# Side-chain changes in a minibinder against a CoA-binding domain

The target is a CoA-binding domain-containing protein from Bacillota.

Target sequence: MDIIEKNKKEMLQKKIWAVVGATPDTEKFGYKIYKKLKNHNYTVYAVNPKYKEIEGDKVYDSLKNLPGKPDCVDMVVGPQISKQVLEEIKSLEISYVWFQPGTFDEEVIDKAEDYGLNIVYYDCVLVALDE

Starting binder sequence: VKLTEPEYREAIRRLRNAVVPLSARREALWHFVFFSKPSGGERARTLAEIERVKAILRGLMDIRRRVIKAHQ

This is the structural model for those sequences.
């Protein structure tokens, strides 16, 4: 089993997730992922500086302002923002990051590997939750 | 065995030339599934292609990581 599949299985066993890029826009991946994770009985924090709430749930402006340290970050933002968020992930000692399609380039992956993070990429959490 | 600097640059260049268009293709196929919502056989074929491209991309990125480590 390759390392990405190992990381994927480990992440799905965790309990506390943060969705960076969660949104109240029901037509976007950030909404679909946020709701799907909540419906699978994870504790899920929404992180997006653009919004205050999603369907009554609080949205936080950053990972550092969360009420507790998440086990897993689901990245639903573009590569430039992903690169910035990785600095925060490293400083908060979060170990697991799942990059959704369109959220990374080679430099983002290199940075995550250099930080020793357990990452998933080229896979979608929506599909993994339906397995 | 360490790669020379020209060997390293060429390996990284070839890997990028393979990864970038496949990654763009996978993103386009994924976008089609989630926003155009195909059905029946078209959906099944698209999902299968996504999985095939994912496997190729993961293999290329694994090779890339080995090349980077061999150069360090």
């Amino acid at each position: 089993m390759d390392i990405i599949e190992k990381n994927k299985k480990e992440m799905l066993q965790k309990k506390i997730w943060a969705v960076v890029g969660a949104t109240p826009d029901t037509e976007k991946f950030g909404y679909k992922i946020y709701k799907k994770l909540k419906n699978h009985n994870y504790t899920v924090y929404a992180v997006n500086p653009k919004y205050k709430e999603i369907e009554g749930d609080k949205v936080y402006d950053s990972l550092k302002n969360l009420p507790g340290k998440p086990d897993c970050v689901d990245m639903v933002v573009g590569p430039q923002i992903s690169k910035q968020v990785l600095e925060e992930i490293k400083s908060l000692e979060i170990s697991y990051v799942w990059f959704q399609p369109g959220t990374f380039d080679e430099e983002v992956i290199d940075k995550a590997e250099d930080y020793g993070l357990n990452i998933v990429y080229y896979d979608c959490v929506l599909v993994a939750l339906d397995e | 065995v360490k790669l020379t600097e020209p060997e390293y640059r060429e390996a990284i260049r070839r890997l990028r030339n393979a990864v970038v268009p496949l990654s763009a293709r996978r993103e386009a196929l994924w976008h089609f599934v989630f926003f155009s919502k195909p059905s029946g056989g078209e959906r099944a074929r698209t999902l299968a292609e996504i999985e095939r491209v994912k496997a190729i991309l993961r293999g290329l990125m694994d090779i890339r990581r080995r090349v980077i480590k061999a150069h360090q």

All structures and binding effects described here are predicted by computation, not measured in a laboratory.

## Trial 1

True or false: the binder's Glu27→Lys/Phe35→Trp variant is predicted to bind less tightly than its parent, the best design so far.

True, so the starting design stays. Binder Glu27 hydrogen-bonds to the backbone of target Gly102, and binder Phe35 rests on target Phe29. The variant has no reliable placement on the target, and neither change can be blamed alone.

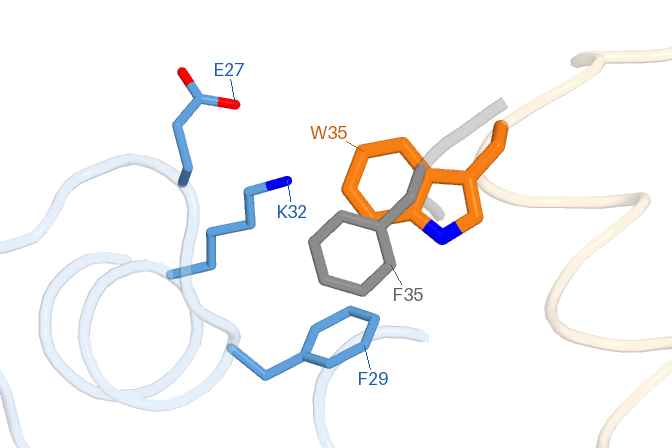
Phe35→Trp near target Glu27, Phe29 and Lys32, with the old side chain gray, the new one orange and target residues blue. Only one of the repeated predictions is pictured each time, with dashes for its possible hydrogen bonds; a bond that most other predictions lack is treated as absent in the text.

## Trial 2

Good or bad for predicted binding: Val1→Asn/Arg58→Tyr?

Good, and both changes carry forward. On the binder's second helix, Arg58 forms salt bridges with target Glu5 and Asp123 and touches Ile4. Tyrosine gives up the bridges but packs against target Ile4, Tyr121 and Tyr122 and hydrogen-bonds to the Tyr121 backbone. This aromatic fit probably explains the gain, since binder position 1 makes no lasting contact either way.

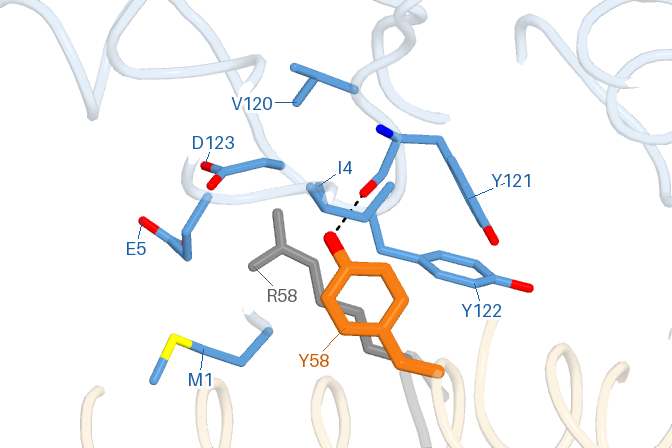
Arg58→Tyr among target Ile4, Glu5, Tyr121, Tyr122 and Asp123.

## Trial 3

Is Tyr58→Ser/Arg64→Glu predicted to be beneficial, detrimental or neutral?

Strongly detrimental, and the parent stays. The bound arrangement becomes uncertain, but the old contacts suggest reasons. Serine is too small to reproduce the packing of binder Tyr58. Binder Arg64 lies against target Glu106 and pairs with Asp110, so glutamate would face two like charges.

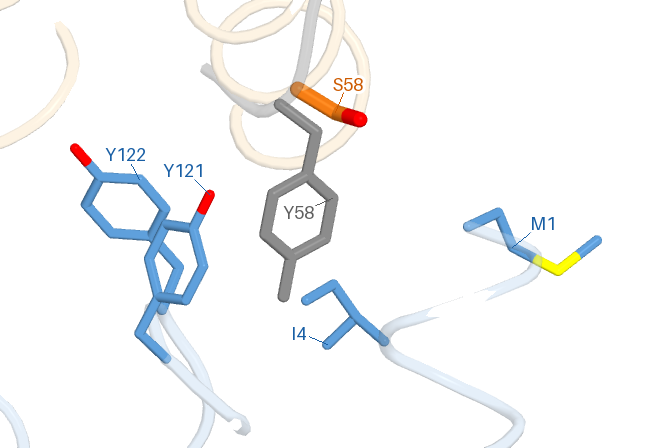
Tyr58→Ser overlaid on the parent's pose, near target Ile4, Tyr121 and Tyr122.

## Trial 4

If the Arg64→Tyr variant were made, would it be expected to lose grip on the target?

Yes, its predicted grip loosens greatly, and the change is dropped. No dependable complex emerges. Tyrosine cannot replace the salt bridge to target Asp110, which suggests that this acidic stretch of helix prefers a positive partner.

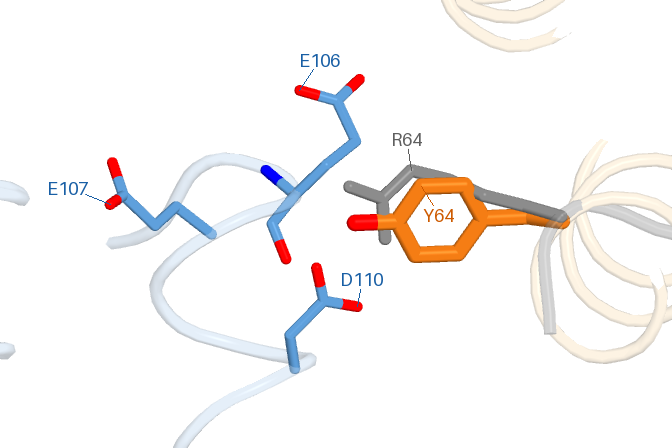
Arg64→Tyr overlaid on the parent's pose, near target Glu106, Glu107 and Asp110.

## Trial 5

Does Tyr58→Arg/Arg65→Asn improve predicted recognition of the target?

No, it worsens sharply, with no clear binding position, and the parent stands. The variant removes the ring of binder Tyr58 and the charge that binder Arg65 offers target Glu113. The starting design docks with arginine at 58, so losing Arg65 plausibly adds to the damage.

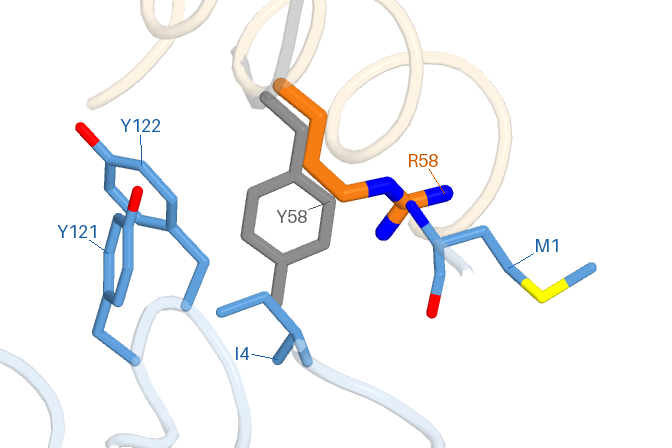
Tyr58→Arg overlaid on the parent's pose, near target Ile4, Tyr121 and Tyr122.

## Trial 6

True or false: the Lys54→Leu/Leu57→Val variant is predicted to bind less tightly than the parent.

True, by a wide margin, and neither change is kept. Both original side chains lean on target Tyr122. Binder Lys54 also forms salt bridges with target Glu5 and Asp123, despite the nearby positive charge of target Lys8. The variant cannot be placed with confidence; lost charge pairing and valine's shorter reach may both contribute.

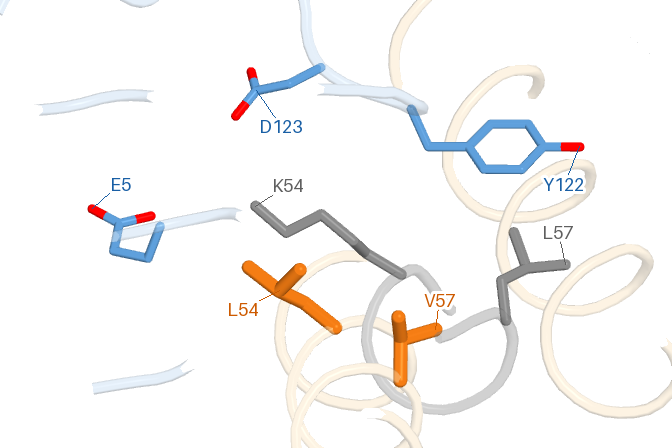
Lys54→Leu/Leu57→Val beside target Glu5, Tyr122 and Asp123.

## Trial 7

Is Arg26→Glu good or bad for predicted binding?

Very good, and this variant becomes the parent. On the binder's first helix, Arg26 touches target Tyr122 and hydrogen-bonds to its backbone; glutamate keeps only the packing. Relative to the previous parent, binder Glu27, Trp30 and Phe34 gain packing against target Gly102, Pro101 and Cys124, respectively, while binder Glu27 loses its hydrogen bond to Gly102. The helix may settle more snugly, though the contacts do not fully explain so large a gain.

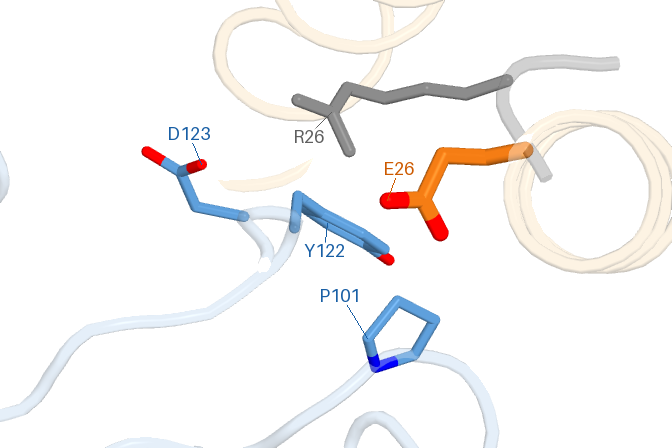
Arg26→Glu beside target Pro101, Tyr122 and Asp123.

## Trial 8

Which describes the computed effect of Lys54→Leu/Arg64→Lys: beneficial, detrimental or neutral?

Detrimental, heavily so, and the parent is retained. Leucine cannot keep the salt bridge from binder Lys54 to target Asp123. Lysine at 64 preserves the charge facing target Asp110, but is shorter than arginine and offers fewer hydrogen bonds. The variant's placement is unresolved, and the two effects cannot be separated.

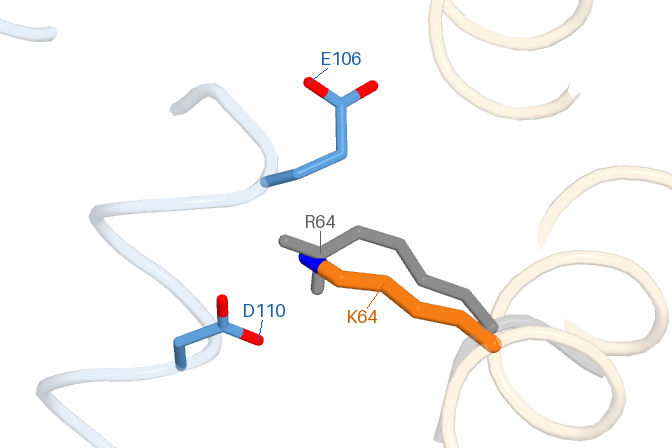
Arg64→Lys overlaid on the parent's pose, near target Glu106 and Asp110.

## Trial 9

Would the Tyr58→Val/Arg64→Lys variant be expected to lose grip on the target?

Yes, its modelled grip is far looser, and it is set aside. Binder Val58 only grazes target Ile4 and Tyr122 and loses the contacts with Tyr121. Binder Lys64 still pairs with target Asp110 and adds a salt bridge to Glu106, making the missing ring the likelier cause. New links from binder Arg16 to target Glu106 and binder Ser23 to target Tyr122 do not compensate.

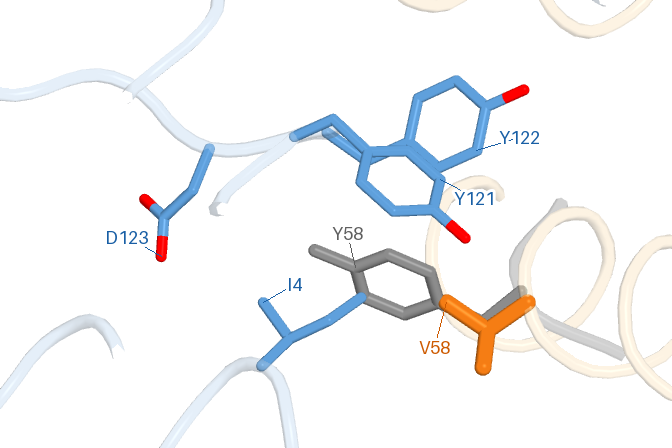
Tyr58→Val beside target Ile4, Tyr121, Tyr122 and Asp123.

## Trial 10

Does Phe34→Asp confer better predicted recognition of the target?

No, it becomes much worse, and the parent stays. Binder Phe34 sits against a hydrophobic patch formed by target Phe29, Cys124, Leu126 and Val127. Burying a charged carboxylate there would be costly, which probably explains why the variant finds no convincing fit.

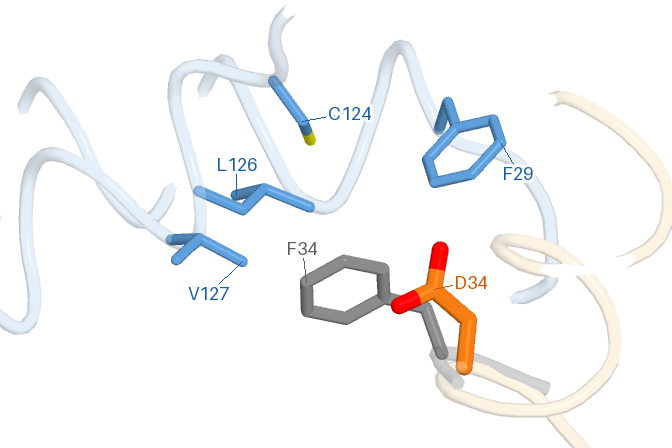
Phe34→Asp overlaid on the parent's pose, near target Phe29, Cys124, Leu126 and Val127.

## Trial 11

True or false: Val19→His/Arg65→Lys weakens predicted binding relative to the parent.

True, and severely, so both are discarded. In the parent, binder Val19 touches target Glu106, while binder Arg65 pairs with target Glu113 and hydrogen-bonds to Tyr121. Histidine may crowd the first site, and lysine may not reach both partners at the second, but there is no trustworthy structure to check either idea.

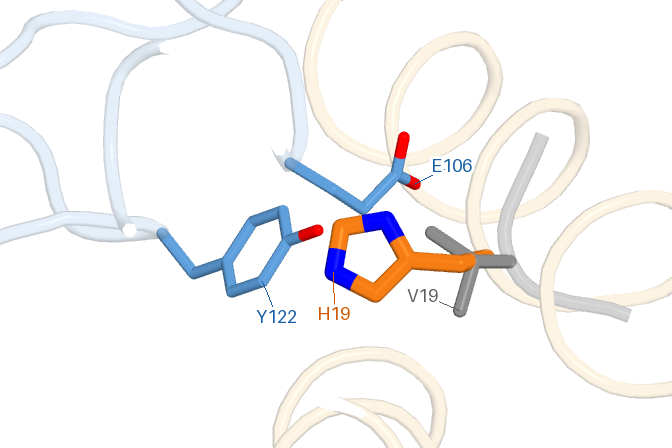
Val19→His overlaid on the parent's pose, near target Glu106 and Tyr122.

## Trial 12

Good or bad for modelled binding: Glu26→Asn/Glu27→Lys?

Good, and the pair enters the parent. Binder Asn26 keeps the packing against target Tyr122 and adds a hydrogen bond to its backbone. Binder Lys27 touches target Pro101 but gives up Gly102.

Elsewhere, binder Trp30 gains a hydrogen bond to the same backbone, binder Arg16 pairs with target Glu106, and binder His31 meets target Phe29. Binder Phe34 loses target Cys124 and Val127, and binder Phe35 loses target Glu27. The new bonds may outweigh the lost packing. Lys27 also appears in the unfavorable pair of trial 1, so its own value remains unclear.

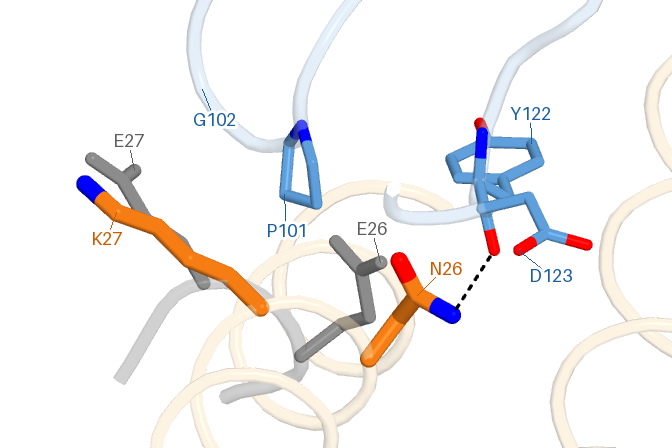
Glu26→Asn/Glu27→Lys beside target Pro101, Gly102, Tyr122 and Asp123.

## Trial 13

Is the predicted effect of Asn26→Glu beneficial, detrimental or neutral?

Detrimental, so binder Asn26 stays. Glutamate lies against target Pro101 and Tyr122, but the Tyr122 backbone loses its hydrogen bonds from binder positions 26 and 30. Packing around binder Val33 and Phe34 also shifts. This single change supports a role for asparagine in trial 12. Arginine bonds to that backbone too, yet loses to glutamate in trial 7, so asparagine's compact, neutral side chain may matter as well.

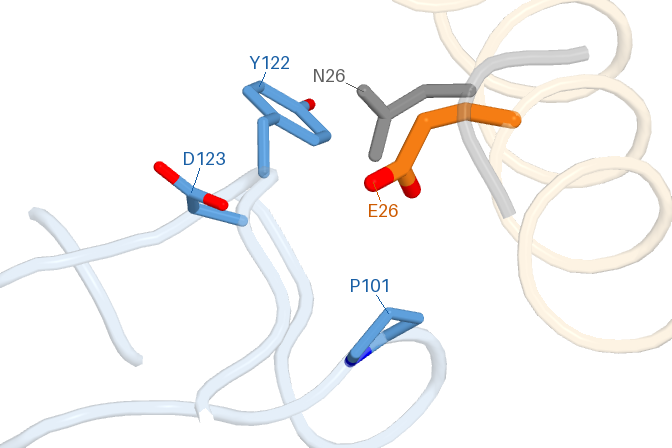
Asn26→Glu beside target Pro101, Tyr122 and Asp123.

## Trial 14

If the Phe35→Leu/Arg64→Tyr variant were made, would its predicted grip loosen?

Yes, greatly, and the parent is unchanged. Binder Phe35 covers target Phe29 and Lys32, and binder Arg64 pairs with target Asp110; the variant has no well-defined docking position. Arg64→Tyr alone is very damaging in trial 4, so this result says little about leucine at 35.

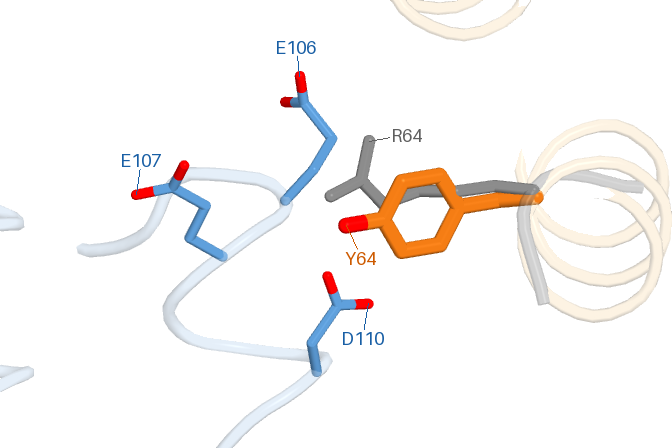
Arg64→Tyr overlaid on the parent's pose, near target Glu106, Glu107 and Asp110.

## Trial 15

Does Arg16→His/Phe34→Val confer improved recognition in the modelled complex?

Yes, predicted recognition improves, and both changes are kept. Binder His16 replaces a salt bridge to target Glu106 with a hydrogen bond. Binder Val34 retains contact with target Phe29 and Leu126 but not Lys32. Binder Lys27 gains contact with target Gly102, while binder Val33 loses target Val127. A smaller hydrophobic residue appears sufficient at 34, but the contacts do not reveal which change brings the gain.

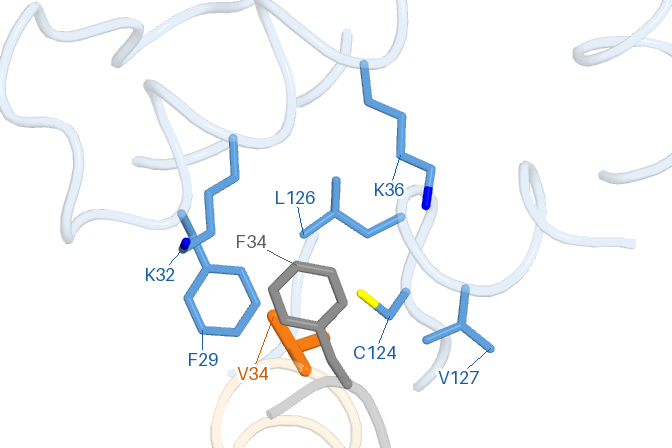
Phe34→Val near target Phe29, Lys32, Leu126 and Val127.

## Trial 16

True or false: the Phe35→Met variant is expected to bind less tightly than the parent.

False; predicted binding is roughly equal, and the parent keeps Phe35. Methionine touches target Phe29 and Lys32 just as phenylalanine does, suggesting that a flexible hydrophobic chain can stand in for the ring.

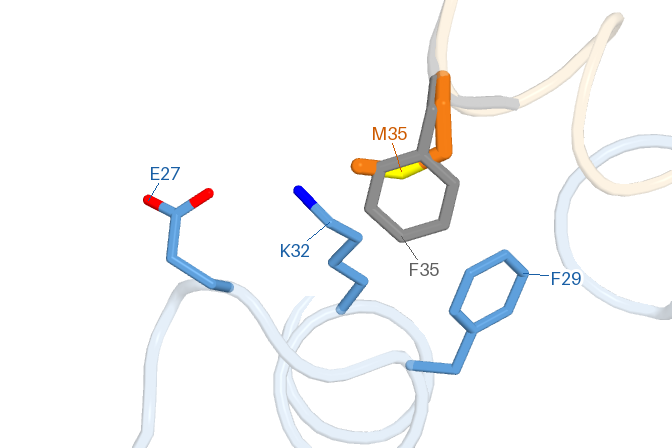
Phe35→Met beside target Glu27, Phe29 and Lys32.

## What the predictions favor

The best design overall comes from trial 15 and is predicted to bind far better than the start, with a confidently modelled interface. It carries Val1→Asn/Arg16→His/Arg26→Asn/Glu27→Lys/Phe34→Val/Arg58→Tyr.

Final sequence: NKLTEPEYREAIRRLHNAVVPLSARNKALWHFVVFSKPSGGERARTLAEIERVKAILYGLMDIRRRVIKAHQ

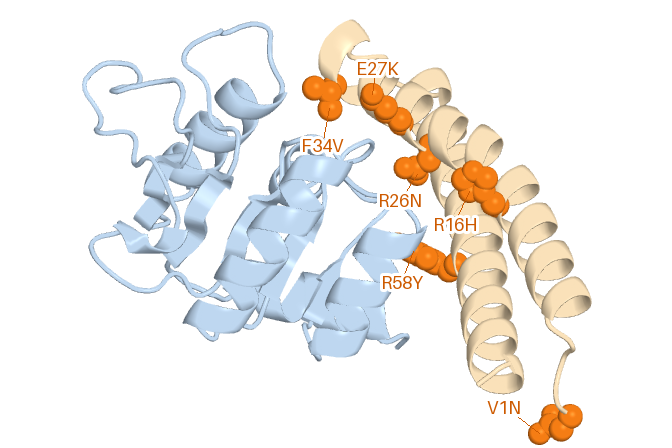
The final complex, with the target pale blue, the binder pale orange and side chains that differ from the start as orange spheres.

The predictions favor a binder that holds the target's Tyr121–Cys124 loop with both helices. On the binder's first helix, this means a compact amide at 26 and tryptophan at 30, both hydrogen-bonding to the backbone of target Tyr122. Hydrophobic side chains suit the patch around target Phe29: valine or phenylalanine at binder position 34, and phenylalanine or methionine at 35.

On the second helix, they favor tyrosine at 58, against target Ile4, Tyr121 and Tyr122, with binder Leu57 and Met61 supplying nearby packing. Positive side chains complete this face, as binder Lys54, Arg64 and Arg65 pair with target Asp123, Asp110 and Glu113, respectively.

The clearest things to avoid in the binder are arginine at 26, aspartate at 34 and tyrosine at 64. Small residues at 58, leucine at 54, and even lysine at 64 or 65 also fare poorly in the predictions, though each appears only alongside another change.